Reading a nanobody interface on an Acrocarpospora mRNA interferase

The starting design is a nanobody (VHH) that sets its three CDR loops and part of its framework against a largely hydrophobic face of the target, an mRNA interferase from Acrocarpospora. All structures and outcomes here are computed, with each change judged by how a structure prediction model rates the interface, and nothing is measured.

Target sequence: MKVQQGEIWFTNLGDPIGTEQGSERPTVIISSDDFNRISRDLVIVVPLTTRDRGWESHIPVSLDQTRLRKPSWAMVQQVRSVSIERFRFPMGRVSNEMVDQIVSMLGRLL

Starting design: QVQLVESGGGLVQPGGSLRLSCVASGFIHILHLLNWFRQAPGKEREFVAGVLKFLNNEYYADSVKGRFTVSRDDAKNTVYLQMNSLKPEDTGVYYCKRQHVLKSPSLWGQGTQVTVSS

Co-folded model of the target and the binder:
Amino acid sequence: MKVQQGEIWFTNLGDPIGTEQGSERPTVIISSDDFNRISRDLVIVVPLTTRDRGWESHIPVSLDQTRLRKPSWAMVQQVRSVSIERFRFPMGRVSNEMVDQIVSMLGRLL
Amino acid sequence: QVQLVESGGGLVQPGGSLRLSCVASGFIHILHLLNWFRQAPGKEREFVAGVLKFLNNEYYADSVKGRFTVSRDDAKNTVYLQMNSLKPEDTGVYYCKRQHVLKSPSLWGQGTQVTVSS
């Protein structure tokens, strides 16, 4: 399976915590396509939430070209690597501009 | 201008070991993946190993897993490749590459020759 930067996937984030079904949510792939090829299995993702907590690190996501049904925010501070085997189904993609916003915010937090 | 300089290559017998170093003349960011690639004559450059501080992850090509170890020392702007149990198939020019994992482009070193005599 090949995946690309900007794709949204419904993802099982339950490990390593081990709690079950409550850990599934959409994530946005932010790692570059070159990185994804090198890693083969691991990608860097940012999870989405439907709860607006007003945090600067939560970036609103446009619903255009997505299968998201509710307003959503990218929780940039919760960035992590995951195996692509955790992906359940695709949910469209975000724009390149949105990826750039997420990447820029991550650079500011680090 | 940032430059990457590899060293530590040479001639070694099969089963031997070498340690490669790559020194960067400039800043190495937590989101930089520091890679080693190699190129045998007449072949494309291939990924060997990489290390990313941000996620504390190491990445290896299948052909080198268990034999090679990558590491970095950001205080010295240096990435290392410890190569053990070398085989003739490991012969090639080894290049250091600095790559931002979320962006392009990347930066390449000049390379260092590794020859494993059969």
């Amino acid at each position: 399976m090949k995946v690309q930067q900007g794709e949204i996937w419904f993802t099982n984030l339950g490990d390593p915590i081990g709690t079950e079904q409550g850990s599934e949510r959409p994530t946005v792939i932010i790692s570059s396509d070159d990185f994804n090829r090198i890693s083969r299995d691991l990608v860097i993702v940012v999870p989405l939430t439907t709860r607006d907590r007003g945090w600067e690190s939560h970036i609103p996501v446009s619903l255009d070209q997505t299968r998201l049904r509710k307003p959503s925010w990218a929780m940039v501070q919760q960035v992590r690597s995951v195996s692509i085997e955790r992906f359940r189904f695709p949910m469209g993609r975000v724009s390149n501009e949105m990826v750039d916003q997420i990447v820029s915010m991550l650079g500011r937090l680090l | 201008q940032v430059q990457l300089v590899e060293s530590g290559g040479g001639l070694v017998q099969p089963g031997g070991s070498l340690r490669l170093s790559c020194v960067a003349s400039g800043f190495i960011h937590i989101l930089h993946l520091l890679n080693w690639f190699r190129q045998a004559p007449g072949k494309e450059r291939e990924f060997v190993a990489g290390v990313l501080k941000f996620l504390n992850n190491e990445y290896y090509a299948d052909s080198v897993k268990g034999r090679f170890t990558v590491s970095r020392d950001d205080a010295k702007n240096t990435v290392y490749l410890q190569m053990n149990s070398l085989k003739p198939e490991d012969t090639g020019v080894y290049y250091c590459k600095r790559q931002h994992v979320l962006k392009s482009p990347s930066l390449w070193g000049q390379g260092t020759q590794v020859t494993v005599s059969s």

Numbering runs sequentially along each chain, without an antibody scheme. In CDR3, V101 hydrogen-bonds through its backbone to target S32, and L102 to target Q5. The binder's L33, F47, L52 and Y59 gather around the target helix bearing F35 and I38, while its I30, L31 and F54 reach target L110. Framework D62 forms a salt bridge with target R40. Each candidate carries substitutions in the binder and is compared with the template, the best design so far.

Candidate 1 combines L52→F and Y59→K in CDR2. L52 rests on target F35, and Y59 on F35 and S39. Does the pair sacrifice predicted binding strength?

Result: Yes, heavily, and the model cannot place the binder reliably. Extra bulk at 52 or a charge replacing the ring at 59 could each disturb the fit around target F35.

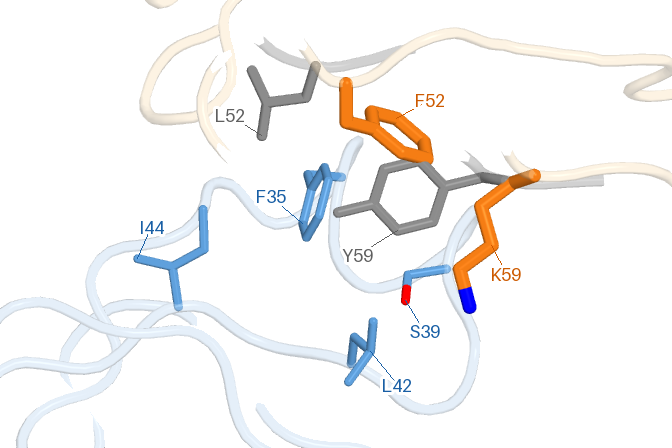
Y59→K and L52→F near target F35, S39, L42 and I44, with old side chains gray, new ones orange and target residues blue. In every panel, a dashed line is a polar contact in that particular model; some don't hold up in repeat predictions, and the text doesn't count them.

Candidate 2 makes V101→L in CDR3. Besides bonding to target S32, the valine nestles against target F35 and I44. Is predicted binding enhanced?

Result: No, it is greatly diminished, and no trustworthy pose emerges. Valine is short and branches near the backbone, favoring an extended conformation, so it may suit the pairing with S32 better than leucine does.

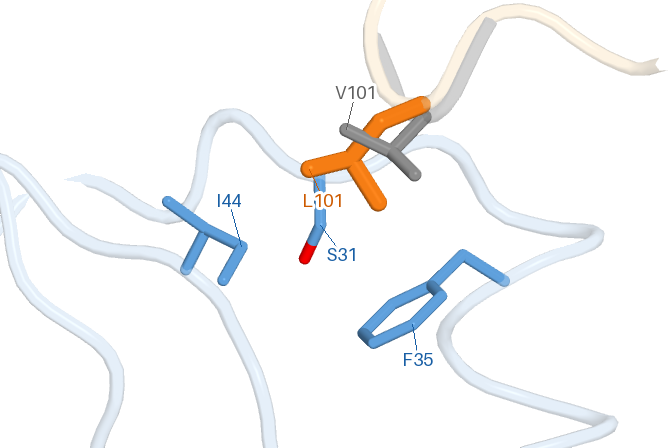
V101→L beside target S31, F35 and I44.

Candidate 3 pairs L31→F in CDR1 with L102→F in CDR3. L31 touches target L110, while L102 lies against target I30 and V103. In which direction do they push predicted binding?

Result: Upward, and both enter the template. F31 adds target L106 and G107 to its contacts. F102 keeps the bond to Q5 and adds target S31, I44 and L106. The larger rings probably cover this nonpolar surface more fully, though neither can be credited separately.

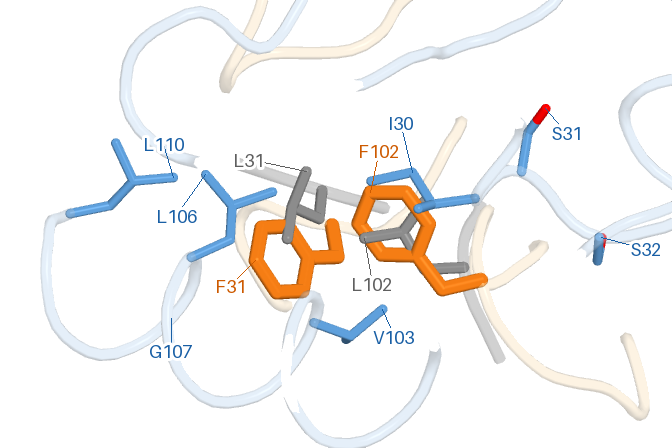
L102→F and L31→F among target I30, S31, S32, V103, L106, G107 and L110.

Candidate 4 carries F54→V and V101→F. In the template, F54 meets target I44 and L110, and V101 sits against target F35 and I44. Would these substitutions hurt how the binder sticks?

Result: Yes, they are predicted to hurt badly, leaving the binding mode uncertain. Enlarging residue 101 again may be enough, but shrinking residue 54 could also cost hydrophobic contact.

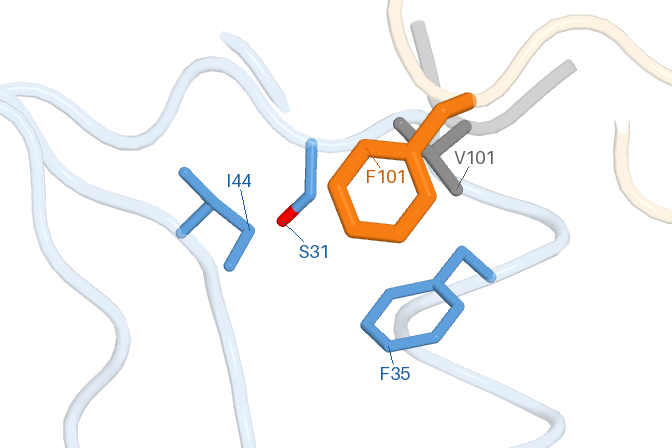
V101→F beside target S31, F35 and I44.

Candidate 5 makes L55→D in CDR2, where the leucine leans on target I44. Does this sacrifice predicted strength?

Result: No, it improves greatly, and D55 joins the template. The aspartate only grazes target F35, L42 and S81, so its own contacts do not explain the gain. Elsewhere, binder L33 gains contact with target I38, L52 with F35 and F54 with R80, while binder F31 leaves L106 and G107. A small polar residue may let CDR2 settle more favorably.

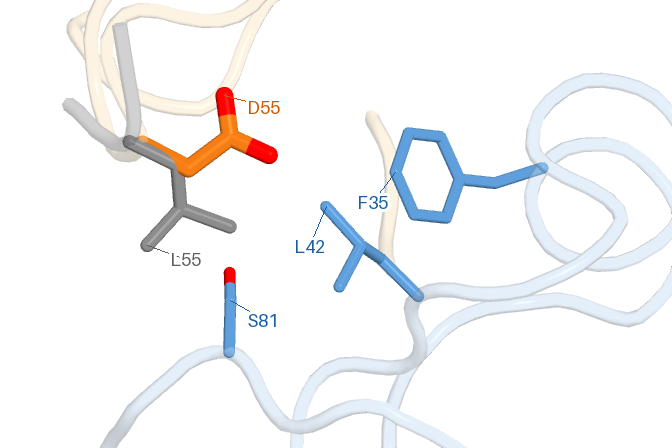
L55→D near target F35, L42 and S81, with the old binder laid onto the new pose.

Candidate 6 combines F31→W with V101→F. F31 now touches target L110, and V101 still holds target S32, F35 and I44. Is binding enhanced in the model?

Result: No, it drops sharply, with no dependable placement. Both side chains grow and either might crowd the interface, although enlargement at 101 has already fared poorly alone.

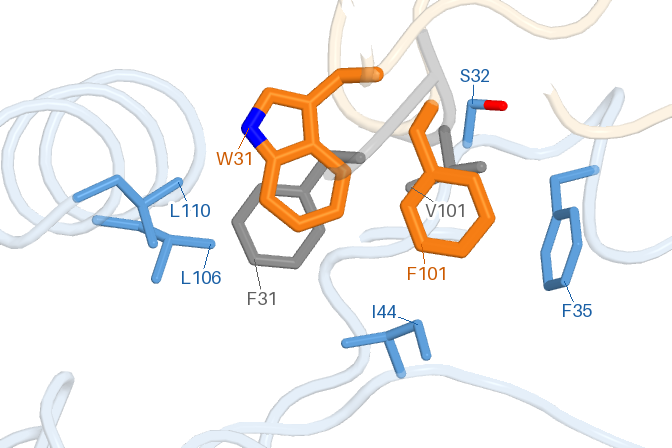
V101→F and F31→W near target S32, F35, I44, L106 and L110.

Candidate 7 introduces F31→N and F102→Y. F31 contacts target L110, and F102 lies among target I30, S31, I44, V103 and L106. Which way does predicted binding move?

Result: Steeply downward, and the pose is unresolved. Both substitutions bring polar groups to mostly nonpolar surroundings, where they may lose water without finding hydrogen-bond partners.

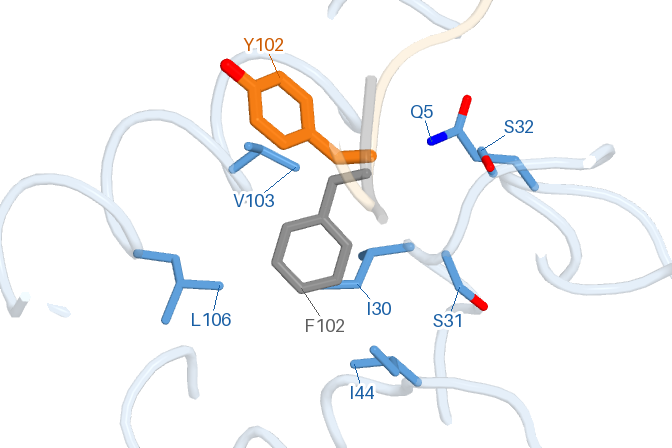
F102→Y among target Q5, I30, S31, S32, I44, V103 and L106.

Candidate 8 has F31→L and Y59→H. F31 rests on target L110, while Y59 spans target F35, I38 and S39. Would the pair hurt binding?

Result: Yes, a severe loss is predicted, without a credible complex. Leucine at 31 was compatible with the starting pose, which casts some suspicion on the smaller, more polar histidine, but neither change is isolated.

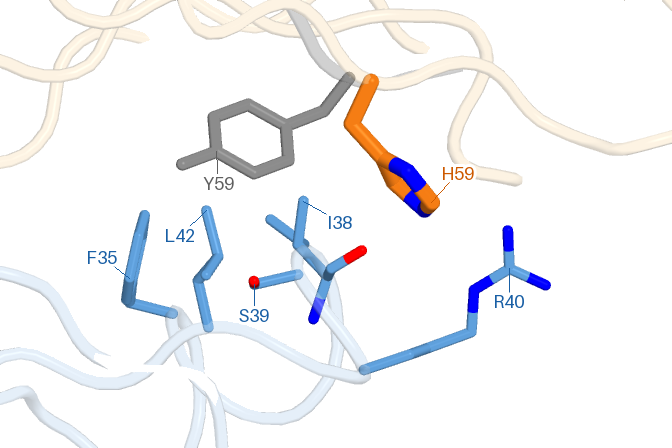
Y59→H near target F35, I38, S39, R40 and L42, with the variant laid onto the earlier design's pose.

Candidate 9 makes F54→L and F102→W. F54 now lies against target I44, V79 and R80, and F102 occupies the patch between target I30 and L106. Is computed strength sacrificed?

Result: Yes, by a wide margin, and the model finds no convincing arrangement. Both positions stay hydrophobic, so shape may be the issue: tryptophan could be too large, or leucine could cover too little.

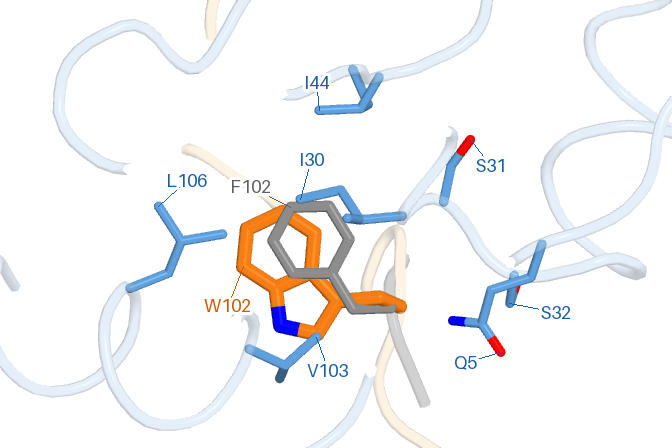
F102→W among target Q5, I30, S31, S32, I44, V103 and L106.

Candidate 10 joins N57→V in CDR2 with P105→E in CDR3. N57 brushes target L42, and P105 has no lasting contact with the target. Is predicted binding enhanced?

Result: Yes, and both are carried forward. V57 settles against target L42, a natural hydrophobic match, and binder Y60 gains a backbone hydrogen bond to target R40. E105 also stays clear of the target. Valine offers the more visible explanation, but replacing proline could help indirectly.

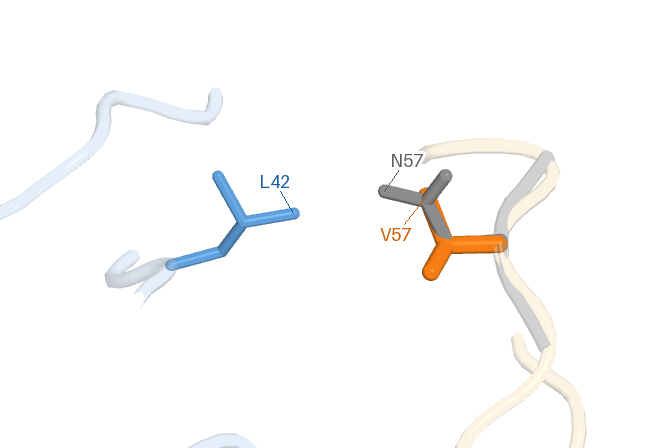
N57→V beside target L42.

Candidate 11 combines D55→N and F102→K. D55 lightly touches target F35, L42 and S81, while F102 contacts target I30, S31, I44, V103 and L106. In which direction is binding expected to go?

Result: Far downward, with the binder's position left in doubt. Burying a lysine charge among nonpolar residues is the likelier cost, though the loss of charge at 55 may contribute.

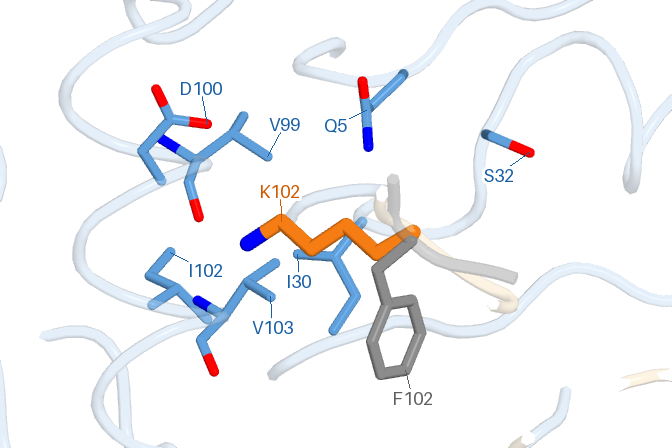
F102→K near target Q5, I30, S32, V99, D100, I102 and V103, with the variant laid onto the earlier design's pose.

Candidate 12 makes F102→H alone, changing the ring that meets those same five target residues. Would this hurt how the binder sticks?

Result: Yes, it is predicted to hurt greatly. H102 retains the backbone bond to target Q5, but of the five contacts only V103 remains. A new hydrogen bond from binder D55 to target S81 does not compensate. The site appears to need a nonpolar side chain, not just a ring.

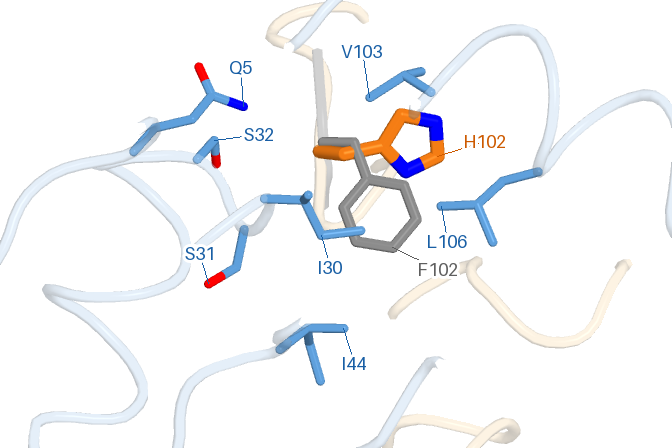
F102→H among target Q5, I30, S31, S32, I44, V103 and L106.

Candidate 13 makes Q99→N in CDR3. The glutamine skims target S32, D34, F35 and I38. Does shortening it sacrifice predicted strength?

Result: Yes, considerably. N99 only grazes target D34, while binder F54 loses target R80 and binder Y60 loses its bond to R40. Such light contacts hardly account for so large a drop; glutamine's reach may help seat the whole binder.

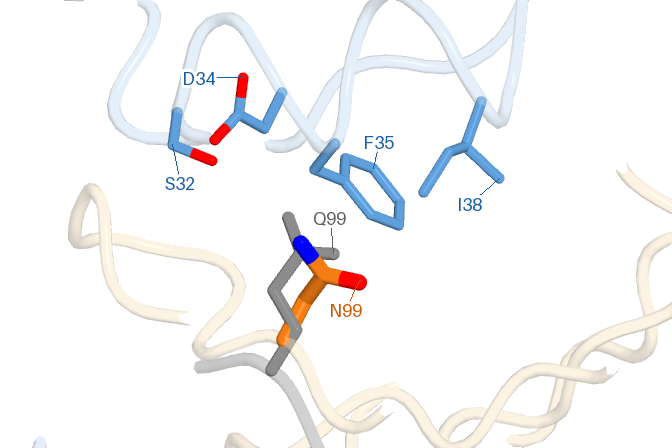
Q99→N near target S32, D34, F35 and I38.

Candidate 14 pairs Y59→V with K103→W. Y59 covers target F35, I38 and S39, and the binder's K103 lies against target V103. Is modelled binding enhanced?

Result: No, it is much diminished. V59 meets target L42 instead of the helix. W103 still touches target V103, but neighboring F102 loses target S31 and I44. Uncovering the helix and unsettling CDR3 are both plausible causes.

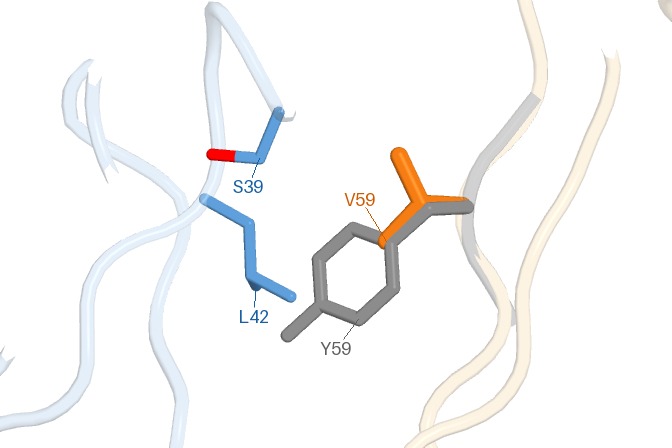
Y59→V near target S39 and L42, with the old binder laid onto the new pose.

Candidate 15 carries F54→T and V101→L. F54 contacts target I44, V79 and R80, and V101 engages target S32, F35 and I44. Where do they push predicted binding?

Result: Strongly downward. T54 makes no stable target contact, and the binder's V57 and Y60 lose target L42 and R40. L101 keeps all of valine's contacts, so leucine can fit here, and its earlier penalty is probably subtler than a simple clash. Losing the ring at 54 may add to that cost.

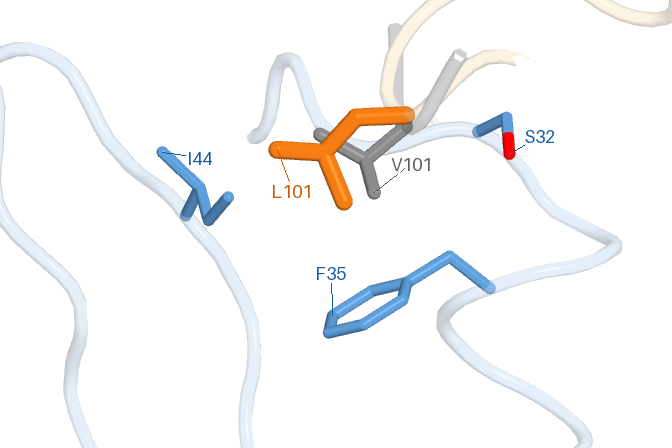
V101→L beside target S32, F35 and I44.

Candidate 16 combines N35→L in CDR1 with V57→A. The binder's N35 just reaches target I38, and V57 rests on target L42. Would these hurt binding?

Result: Yes, a large loss is predicted. L35 makes firmer contact with target I38, but A57 falls away from the target. Binder L52 loses target F35, and F54 trades I44 and V79 for L110. One added hydrophobic contact apparently cannot offset the disturbance of CDR2, whichever substitution causes it.

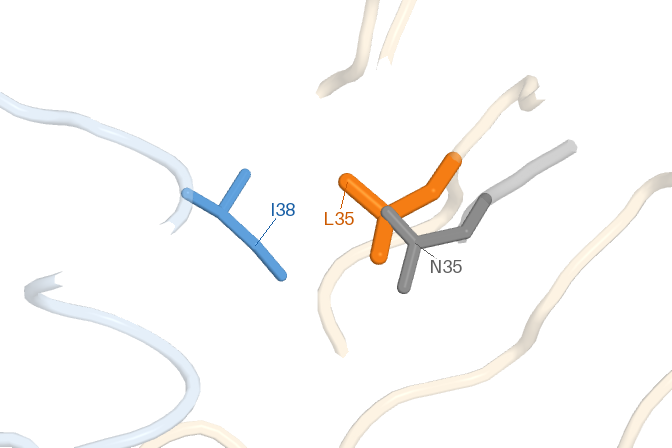
N35→L beside target I38.

The best design overall is candidate 10, carrying L31→F, L55→D, N57→V, L102→F and P105→E. Its interface is modelled with confidence, and its predicted binding is far better than that of the start.

Final design: QVQLVESGGGLVQPGGSLRLSCVASGFIHIFHLLNWFRQAPGKEREFVAGVLKFDNVEYYADSVKGRFTVSRDDAKNTVYLQMNSLKPEDTGVYYCKRQHVFKSESLWGQGTQVTVSS

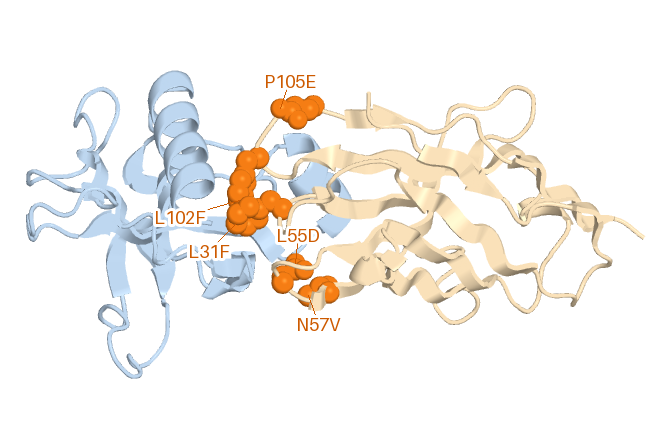
The final complex, with the target pale blue, the binder pale orange and side chains that differ from the start as orange spheres.

The predictions favor a binder whose CDR3 backbone bonds to target S32 and Q5, with a compact valine at 101 against target F35 and I44 and phenylalanine at 102 on the patch around target I30, V103 and L106. Binder L33, F47, L52 and Y59 surround the F35–I38 helix, while Y60 and D62 engage target R40. Position 55 does better with aspartate than leucine, and 99 with glutamine than asparagine. On evidence from paired substitutions only, the predictions also favor phenylalanine at 31 for target L110, phenylalanine at 54 for I44, V79 and R80, valine at 57 for L42, and tyrosine at 59. They argue against larger residues at 101, polar or oversized ones at 102, and smaller ones at 54, 57 and 59.